User: What is the target?

Model: It is the ethanolamine utilization protein EutM from Planctomycetia, a bacterial microcompartment shell protein.

User: The binder is a nanobody, and both chains are numbered sequentially. Where does it sit?

Target: MNQALGLVETKGLLALIEATDAMAKAANVEITKRIDIGGAFCTTVVTGDVGSVRAAVEAGAAAAAQVGELVGSHVIARPSEGLVEAFINK

Starting nanobody: QVQLVESGGGLVQAGGSLRLSCAASGSIISGSAMGWYRQAPGKQRELVAAIGILGAIDYADSVKGRFTLSRDNAKNTVYLQMNSLKPEDTAVYYCNVNNWGDYWGQGTQVTVSS

Co-folded model of the target and the binder:
Amino acid sequence: MNQALGLVETKGLLALIEATDAMAKAANVEITKRIDIGGAFCTTVVTGDVGSVRAAVEAGAAAAAQVGELVGSHVIARPSEGLVEAFINK
Amino acid sequence: QVQLVESGGGLVQAGGSLRLSCAASGSIISGSAMGWYRQAPGKQRELVAAIGILGAIDYADSVKGRFTLSRDNAKNTVYLQMNSLKPEDTAVYYCNVNNWGDYWGQGTQVTVSS
Repeated sequence: MNQALGLVETKGLLALIEATDAMAKAANVEITKRIDIGGAFCTTVVTGDVGSVRAAVEAGAAAAAQVGELVGSHVIARPSEGLVEAFINK
Repeated sequence: QVQLVESGGGLVQAGGSLRLSCAASGSIISGSAMGWYRQAPGKQRELVAAIGILGAIDYADSVKGRFTLSRDNAKNTVYLQMNSLKPEDTAVYYCNVNNWGDYWGQGTQVTVSS
């Protein structure tokens, strides 16, 4: 099973909540982590197969942009061994 | 396991410059979200500059054009270049890194005399 990583980063929590909901609804992905730098940037990290991750990230980015400020998004199709576990396990 | 050490603070005359450093040990800051915060006596801690996990940088309005945040991944260190300092910039400056946990340094004092 190849597991991809996807990220959507926003400025502000509301945009991130909307993006995360859209990601979860758009494809079969697991929401594994939220990364914040207080009062500025918020990020949701998802995992799943590469097709699902790309679809989720696309939907999440679109939702964030409609509600607030999308900073960006990124997909890592074939992350290095151990990278996915590091994000999932803490 | 992650420790942050701020340095570069001190006393400086208004109009002068300082460069703050935040060196991380026990973890890699490349691809981490991080921020510089400051707290003046009797005031709440405020965000000064932040860099997001994708590399976007944001500044507080009060420091835009005067402060520059940068990162040296080879040295596992972030910098805050502070130019055109004003007495109002007097505060303890804190480094914050968030990626695998919320980590703060002990702070470094910056004092700007008129």

Model: All structures and binding effects here are computed, not measured. The site lies mostly on the target's strands. The nanobody's CDR2 meets target Glu9, Lys11 and Phe41, while CDR1 touches Ile37 and CDR3 touches Asp36.

User: The first trial changes the nanobody's Met34 to Tyr, Leu54 to Asp and Asn98 to Leu. What happens?

Model: It is predicted to bind far worse, with no reliable pose. Originally, Leu54 rests against target Gly72 and Ser73, and Asn98 hydrogen-bonds to the backbone of target Asp36. Leucine cannot make that side-chain bond, and Asp54 may be repelled by target Glu9, though neither effect is isolated.

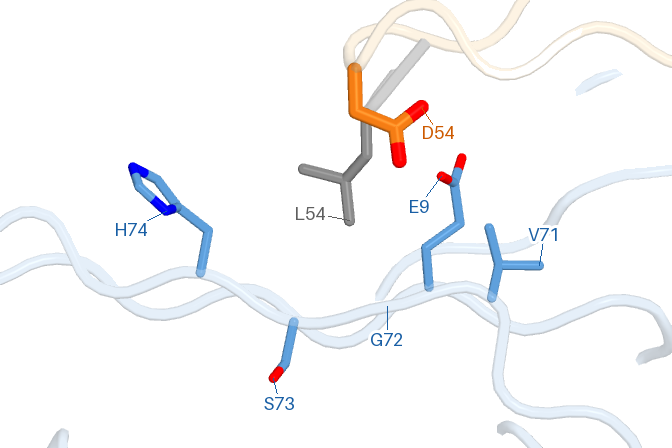
Leu54 to Asp, overlaid on the earlier pose near target Glu9 and Gly72, with the old side chain gray, the new orange and target residues blue. The close-ups each come from a single predicted structure, whose polar contacts are dashed; the text follows the consensus of the predictions, so the two can differ.

User: What about Ala50 to Leu, Leu54 to Phe and Asn98 to Phe?

Model: These are predicted to impair binding severely, leaving placement uncertain. Ala50 sits against target Phe41, so extra bulk may crowd it, and Asn98's polar amide is again removed.

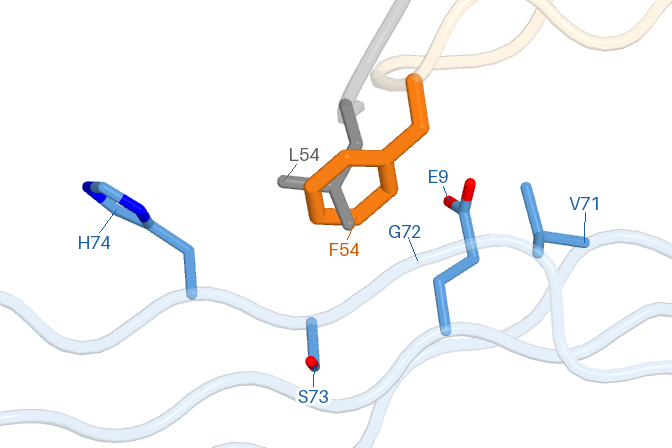
Leu54 to Phe near target Glu9, Gly72 and Ser73.

User: And Ile57 to Val, Asp58 to Phe and Asn99 to Ser?

Model: The variant is predicted to bind worse and has no dependable pose. Ile57 and Asn99 only graze the target, but Asp58 forms a salt bridge with target Lys11. Phenylalanine cannot, which is a plausible cause.

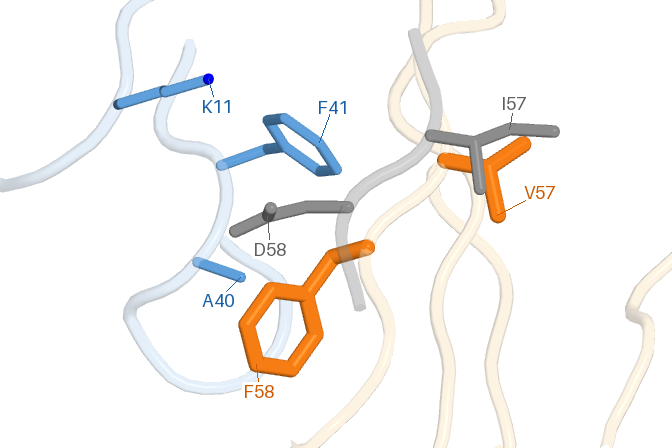
Asp58 to Phe and Ile57 to Val near target Lys11 and Phe41.

User: How do Ala50 to Val, Gly52 to Asp and Leu54 to Ile fare?

Model: Together these CDR2 changes are predicted to impair binding greatly, and no clear pose emerges. Gly52 lies beside target Glu9 and Phe41, where aspartate could add both crowding and charge repulsion.

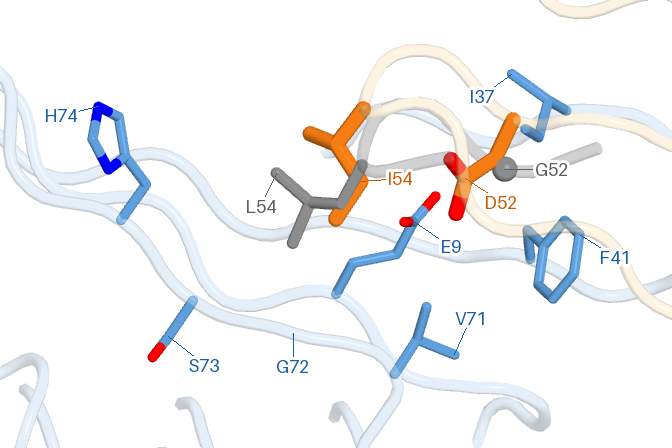
Leu54 to Ile and Gly52 to Asp near target Glu9 and Phe41.

User: What does Asp58 to Glu do?

Model: It is predicted to bind about as well, so the start remains the current lead. The longer acid keeps both the salt bridge with target Lys11 and the contact with Phe41, suggesting that length is flexible here.

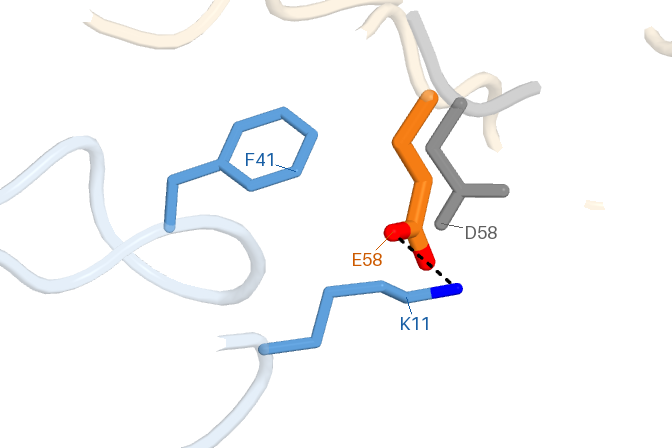
Asp58 to Glu beside target Lys11 and Phe41.

User: And Ala56 to Pro?

Model: Predicted binding is essentially unchanged, and the change is not kept. Proline retains alanine's contact with target Phe41 and adds Val71, while nanobody Asn96 settles against target Ile37. Extra contacts need not bring a gain.

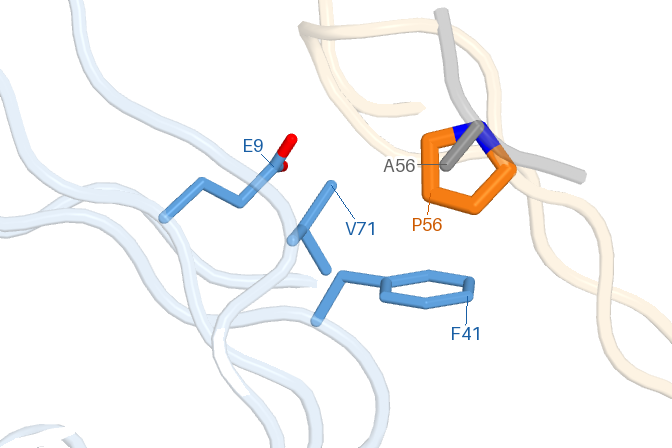
Ala56 to Pro beside target Phe41 and Val71.

User: What comes of Ala33 to Ser, Gly35 to Arg and Ile51 to Val?

Model: This design is predicted to bind much worse and cannot be placed with confidence. Ala33 and Gly35 of CDR1 lie by target Ile37, a nonpolar spot that may not accommodate a long, charged arginine.

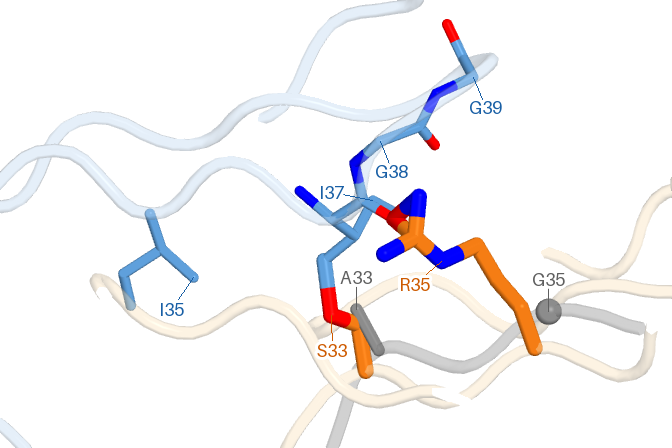
Gly35 to Arg and Ala33 to Ser near target Ile35 and Ile37.

User: What about Ala33 to Thr alone?

Model: That is predicted to impair binding, again without a trustworthy pose. Alanine's methyl group touches target Ile37, and the space may be too snug for a larger, more polar side chain.

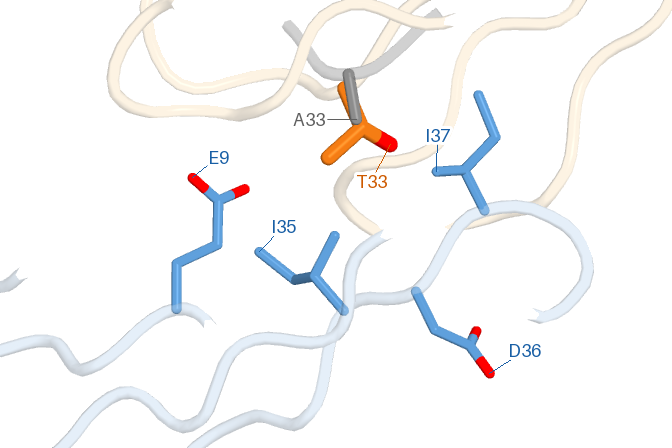
Ala33 to Thr near target Ile35 and Ile37.

User: And Gly31 to Trp, in CDR1?

Model: It is predicted to bind far better and becomes the current lead. Glycine makes no lasting contact, whereas tryptophan nestles against target Leu5, Gly6, Leu7, Val45, Ile76, Leu83 and Phe87. Its broad ring probably buries a hydrophobic patch that was left uncovered.

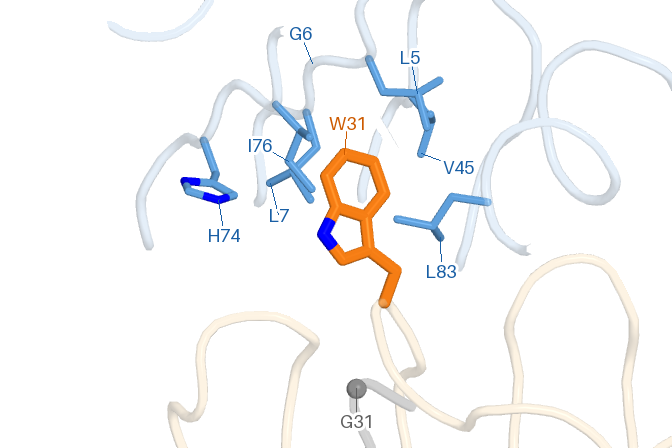
Gly31 to Trp among target Leu5, Leu7, Val45, Ile76 and Leu83.

User: From there, what do Trp31 to Val, Ala33 to Ile and Asp58 to Glu do?

Model: They are predicted to impair binding sharply, with no reliable pose. Valine is probably too small for tryptophan's patch, and isoleucine may crowd target Ile37. Glu58, neutral on its own earlier, is the least likely cause.

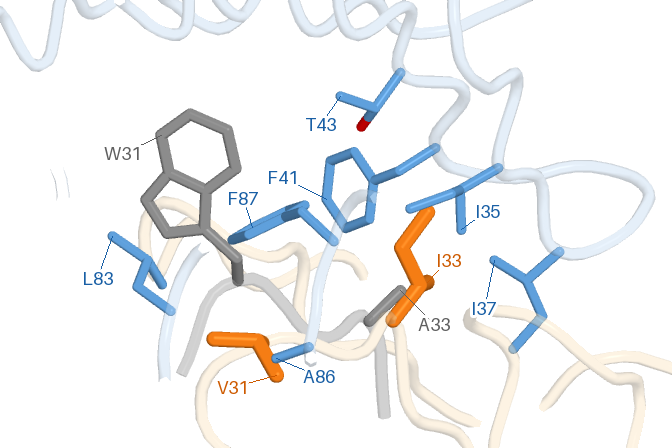
Trp31 to Val and Ala33 to Ile near target Ile37, Leu83 and Phe87.

User: How about Met34 to Ala?

Model: The result is predicted to bind worse. Either residue only brushes target Ile37, but the nanobody's Trp31 loses touch with target Gly6 and Val45. Methionine may support CDR1 from within, holding the tryptophan in place.

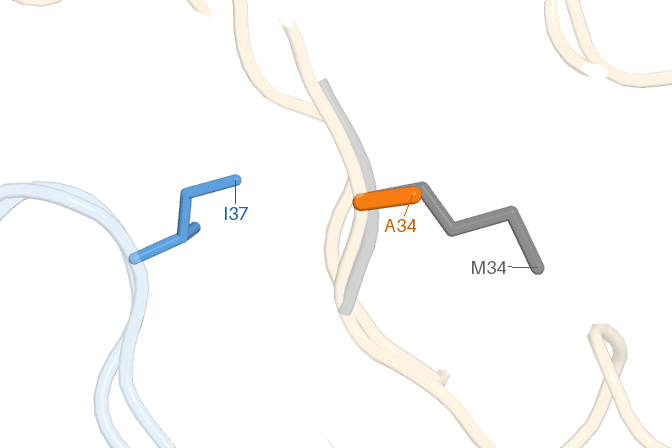
Met34 to Ala near target Ile37.

User: And Ala33 to Gln, Ile53 to Val and Asn99 to Asp?

Model: This trial is predicted to bind far worse. Gln33 gains hydrogen bonds to target Glu9, Thr43 and nearby backbone, Asp99's backbone bonds to target Lys33, and nanobody Trp100 reaches target Lys90. However, Val53 loses isoleucine's contacts with target Ile35 and Thr43, and Trp31 slips from target Leu5, Gly6 and Val45. The new bonds apparently cannot repay the lost packing.

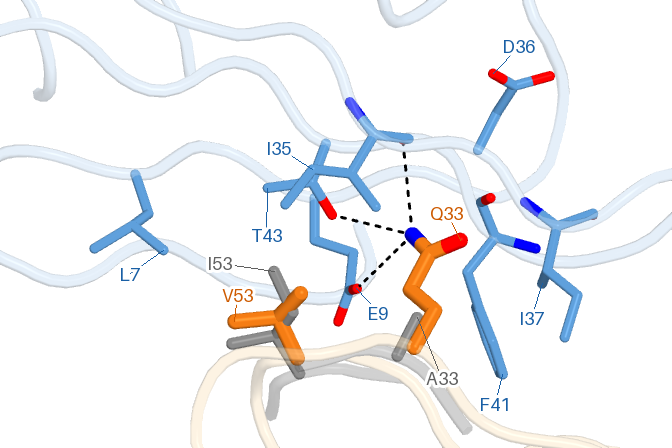
Ala33 to Gln and Ile53 to Val near target Glu9, Ile35 and Thr43.

User: What about Ala56 to Arg, Asn96 to Tyr and Trp100 to Thr?

Model: The set is predicted to improve binding and becomes the current lead, retaining Trp31. Arg56 keeps target Phe41, reaches Val71 and forms a salt bridge with Glu69. Tyr96 presses on target Ile37, which asparagine only skimmed, and framework Leu47 joins it. Thr100 preserves tryptophan's backbone bond to target Lys33 and its contacts with Ala86 and Phe87. Charge pairing and added packing may both help, but no change can be credited alone.

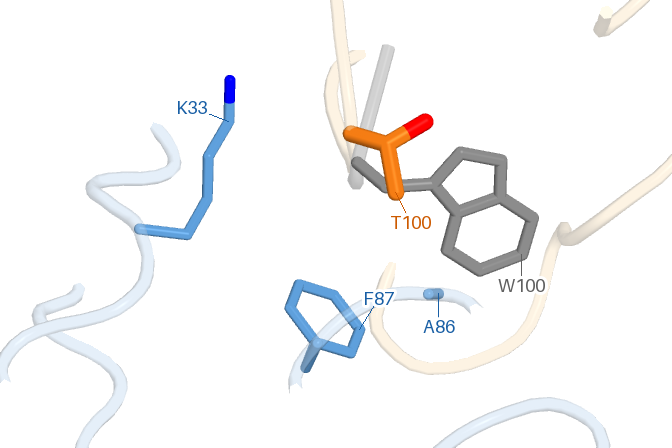
Trp100 to Thr beside target Lys33, Ala86 and Phe87.

User: How do Ala50 to Ser, Ile51 to Leu and Gly52 to Leu compare?

Model: They are predicted to impair binding heavily, and the pose is unresolved. Serine brings polarity where Ala50 meets target Ile37 and Phe41, and leucine may not fit Gly52's place by target Glu9.

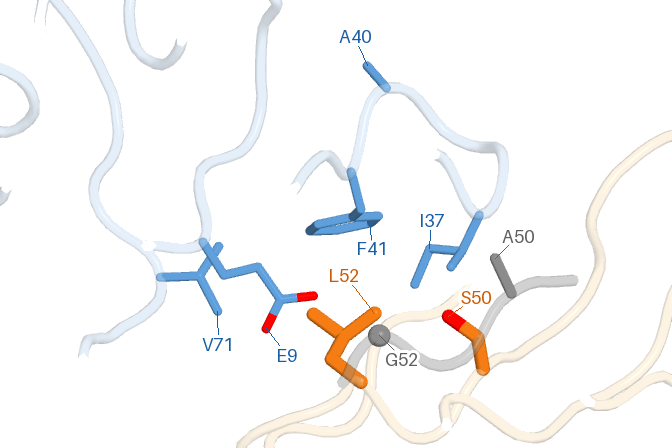
Gly52 to Leu and Ala50 to Ser near target Glu9, Ile37 and Phe41.

User: And Trp31 to Met, Gly52 to Trp and Arg56 to Tyr?

Model: That combination is predicted to bind much worse, with no convincing pose. It removes the ring covering the hydrophobic patch and the charge paired with target Glu69, while adding bulk at position 52. Any of these could be responsible.

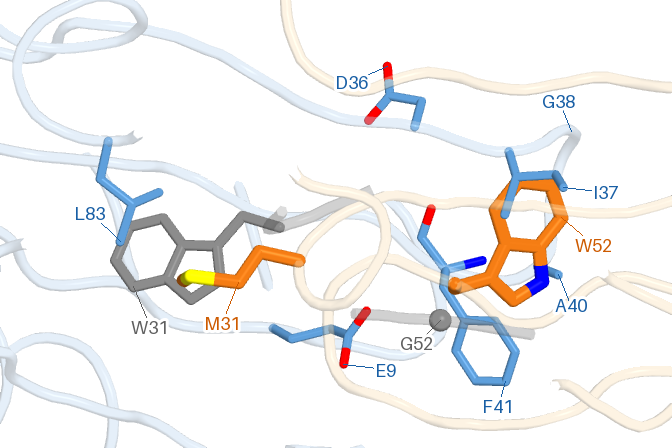
Trp31 to Met and Gly52 to Trp, overlaid on the earlier pose near target Glu9, Phe41 and Leu83.

User: What does Asn98 to Thr do?

Model: This CDR3 change is predicted to impair binding greatly. Asparagine lies against target Ile35 and Asp36 and hydrogen-bonds to the latter's backbone, whereas threonine hardly reaches either. Nanobody Asn99 picks up contacts with target Lys33 and Ile35, but Trp31 loses target Leu5, Gly6 and Val45. Asn98 therefore seems to steady the wider interface.

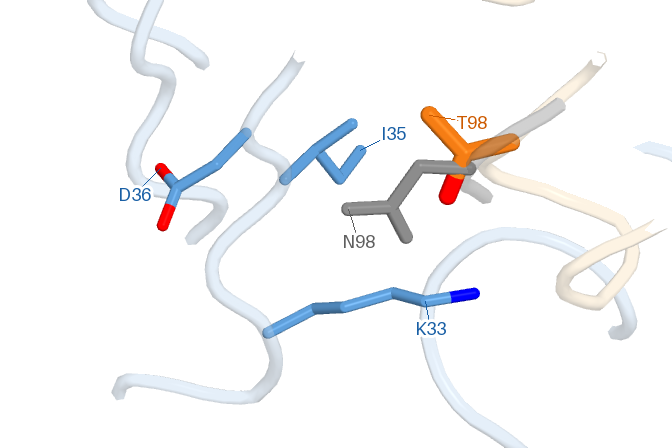
Asn98 to Thr near target Ile35 and Asp36.

User: Which design is best overall?

Model: The one carrying Gly31 to Trp, Ala56 to Arg, Asn96 to Tyr and Trp100 to Thr. It is predicted to bind far better than the start, with a confidently modelled interface.

Final nanobody: QVQLVESGGGLVQAGGSLRLSCAASGSIISWSAMGWYRQAPGKQRELVAAIGILGRIDYADSVKGRFTLSRDNAKNTVYLQMNSLKPEDTAVYYCYVNNTGDYWGQGTQVTVSS

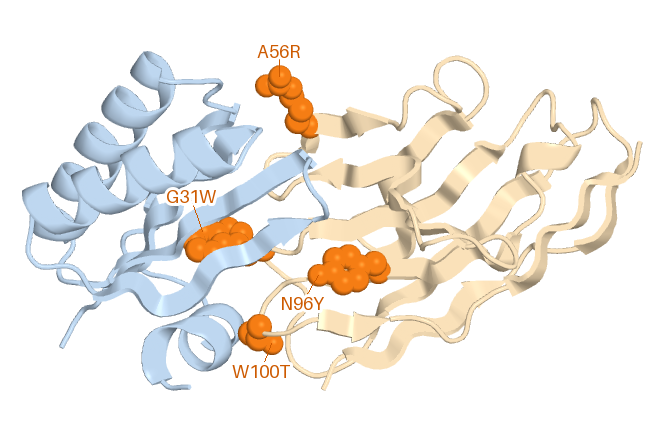
The final complex, with the target pale blue, the nanobody pale orange and side chains that differ from the start as orange spheres.

User: What does this target want from a binder?

Model: The predictions favor tryptophan at nanobody position 31, covering the hydrophobic patch around target Leu7, Val45 and Leu83. They also favor Met34, apparently as support, Asn98 for bonding to the target's backbone, and a small Ala33 against target Ile37.

Less directly, they support an acid at 58 for target Lys11, Arg56 for Glu69, Tyr96 for Ile37, and nonpolar Ile53 and Leu54 with their backbones bonded to target Glu9. Small residues at 35, 50 and 52 look safest, although these only change in combination. They argue against crowding target Ile37 and Phe41, and against trading Trp31's packing for extra hydrogen bonds.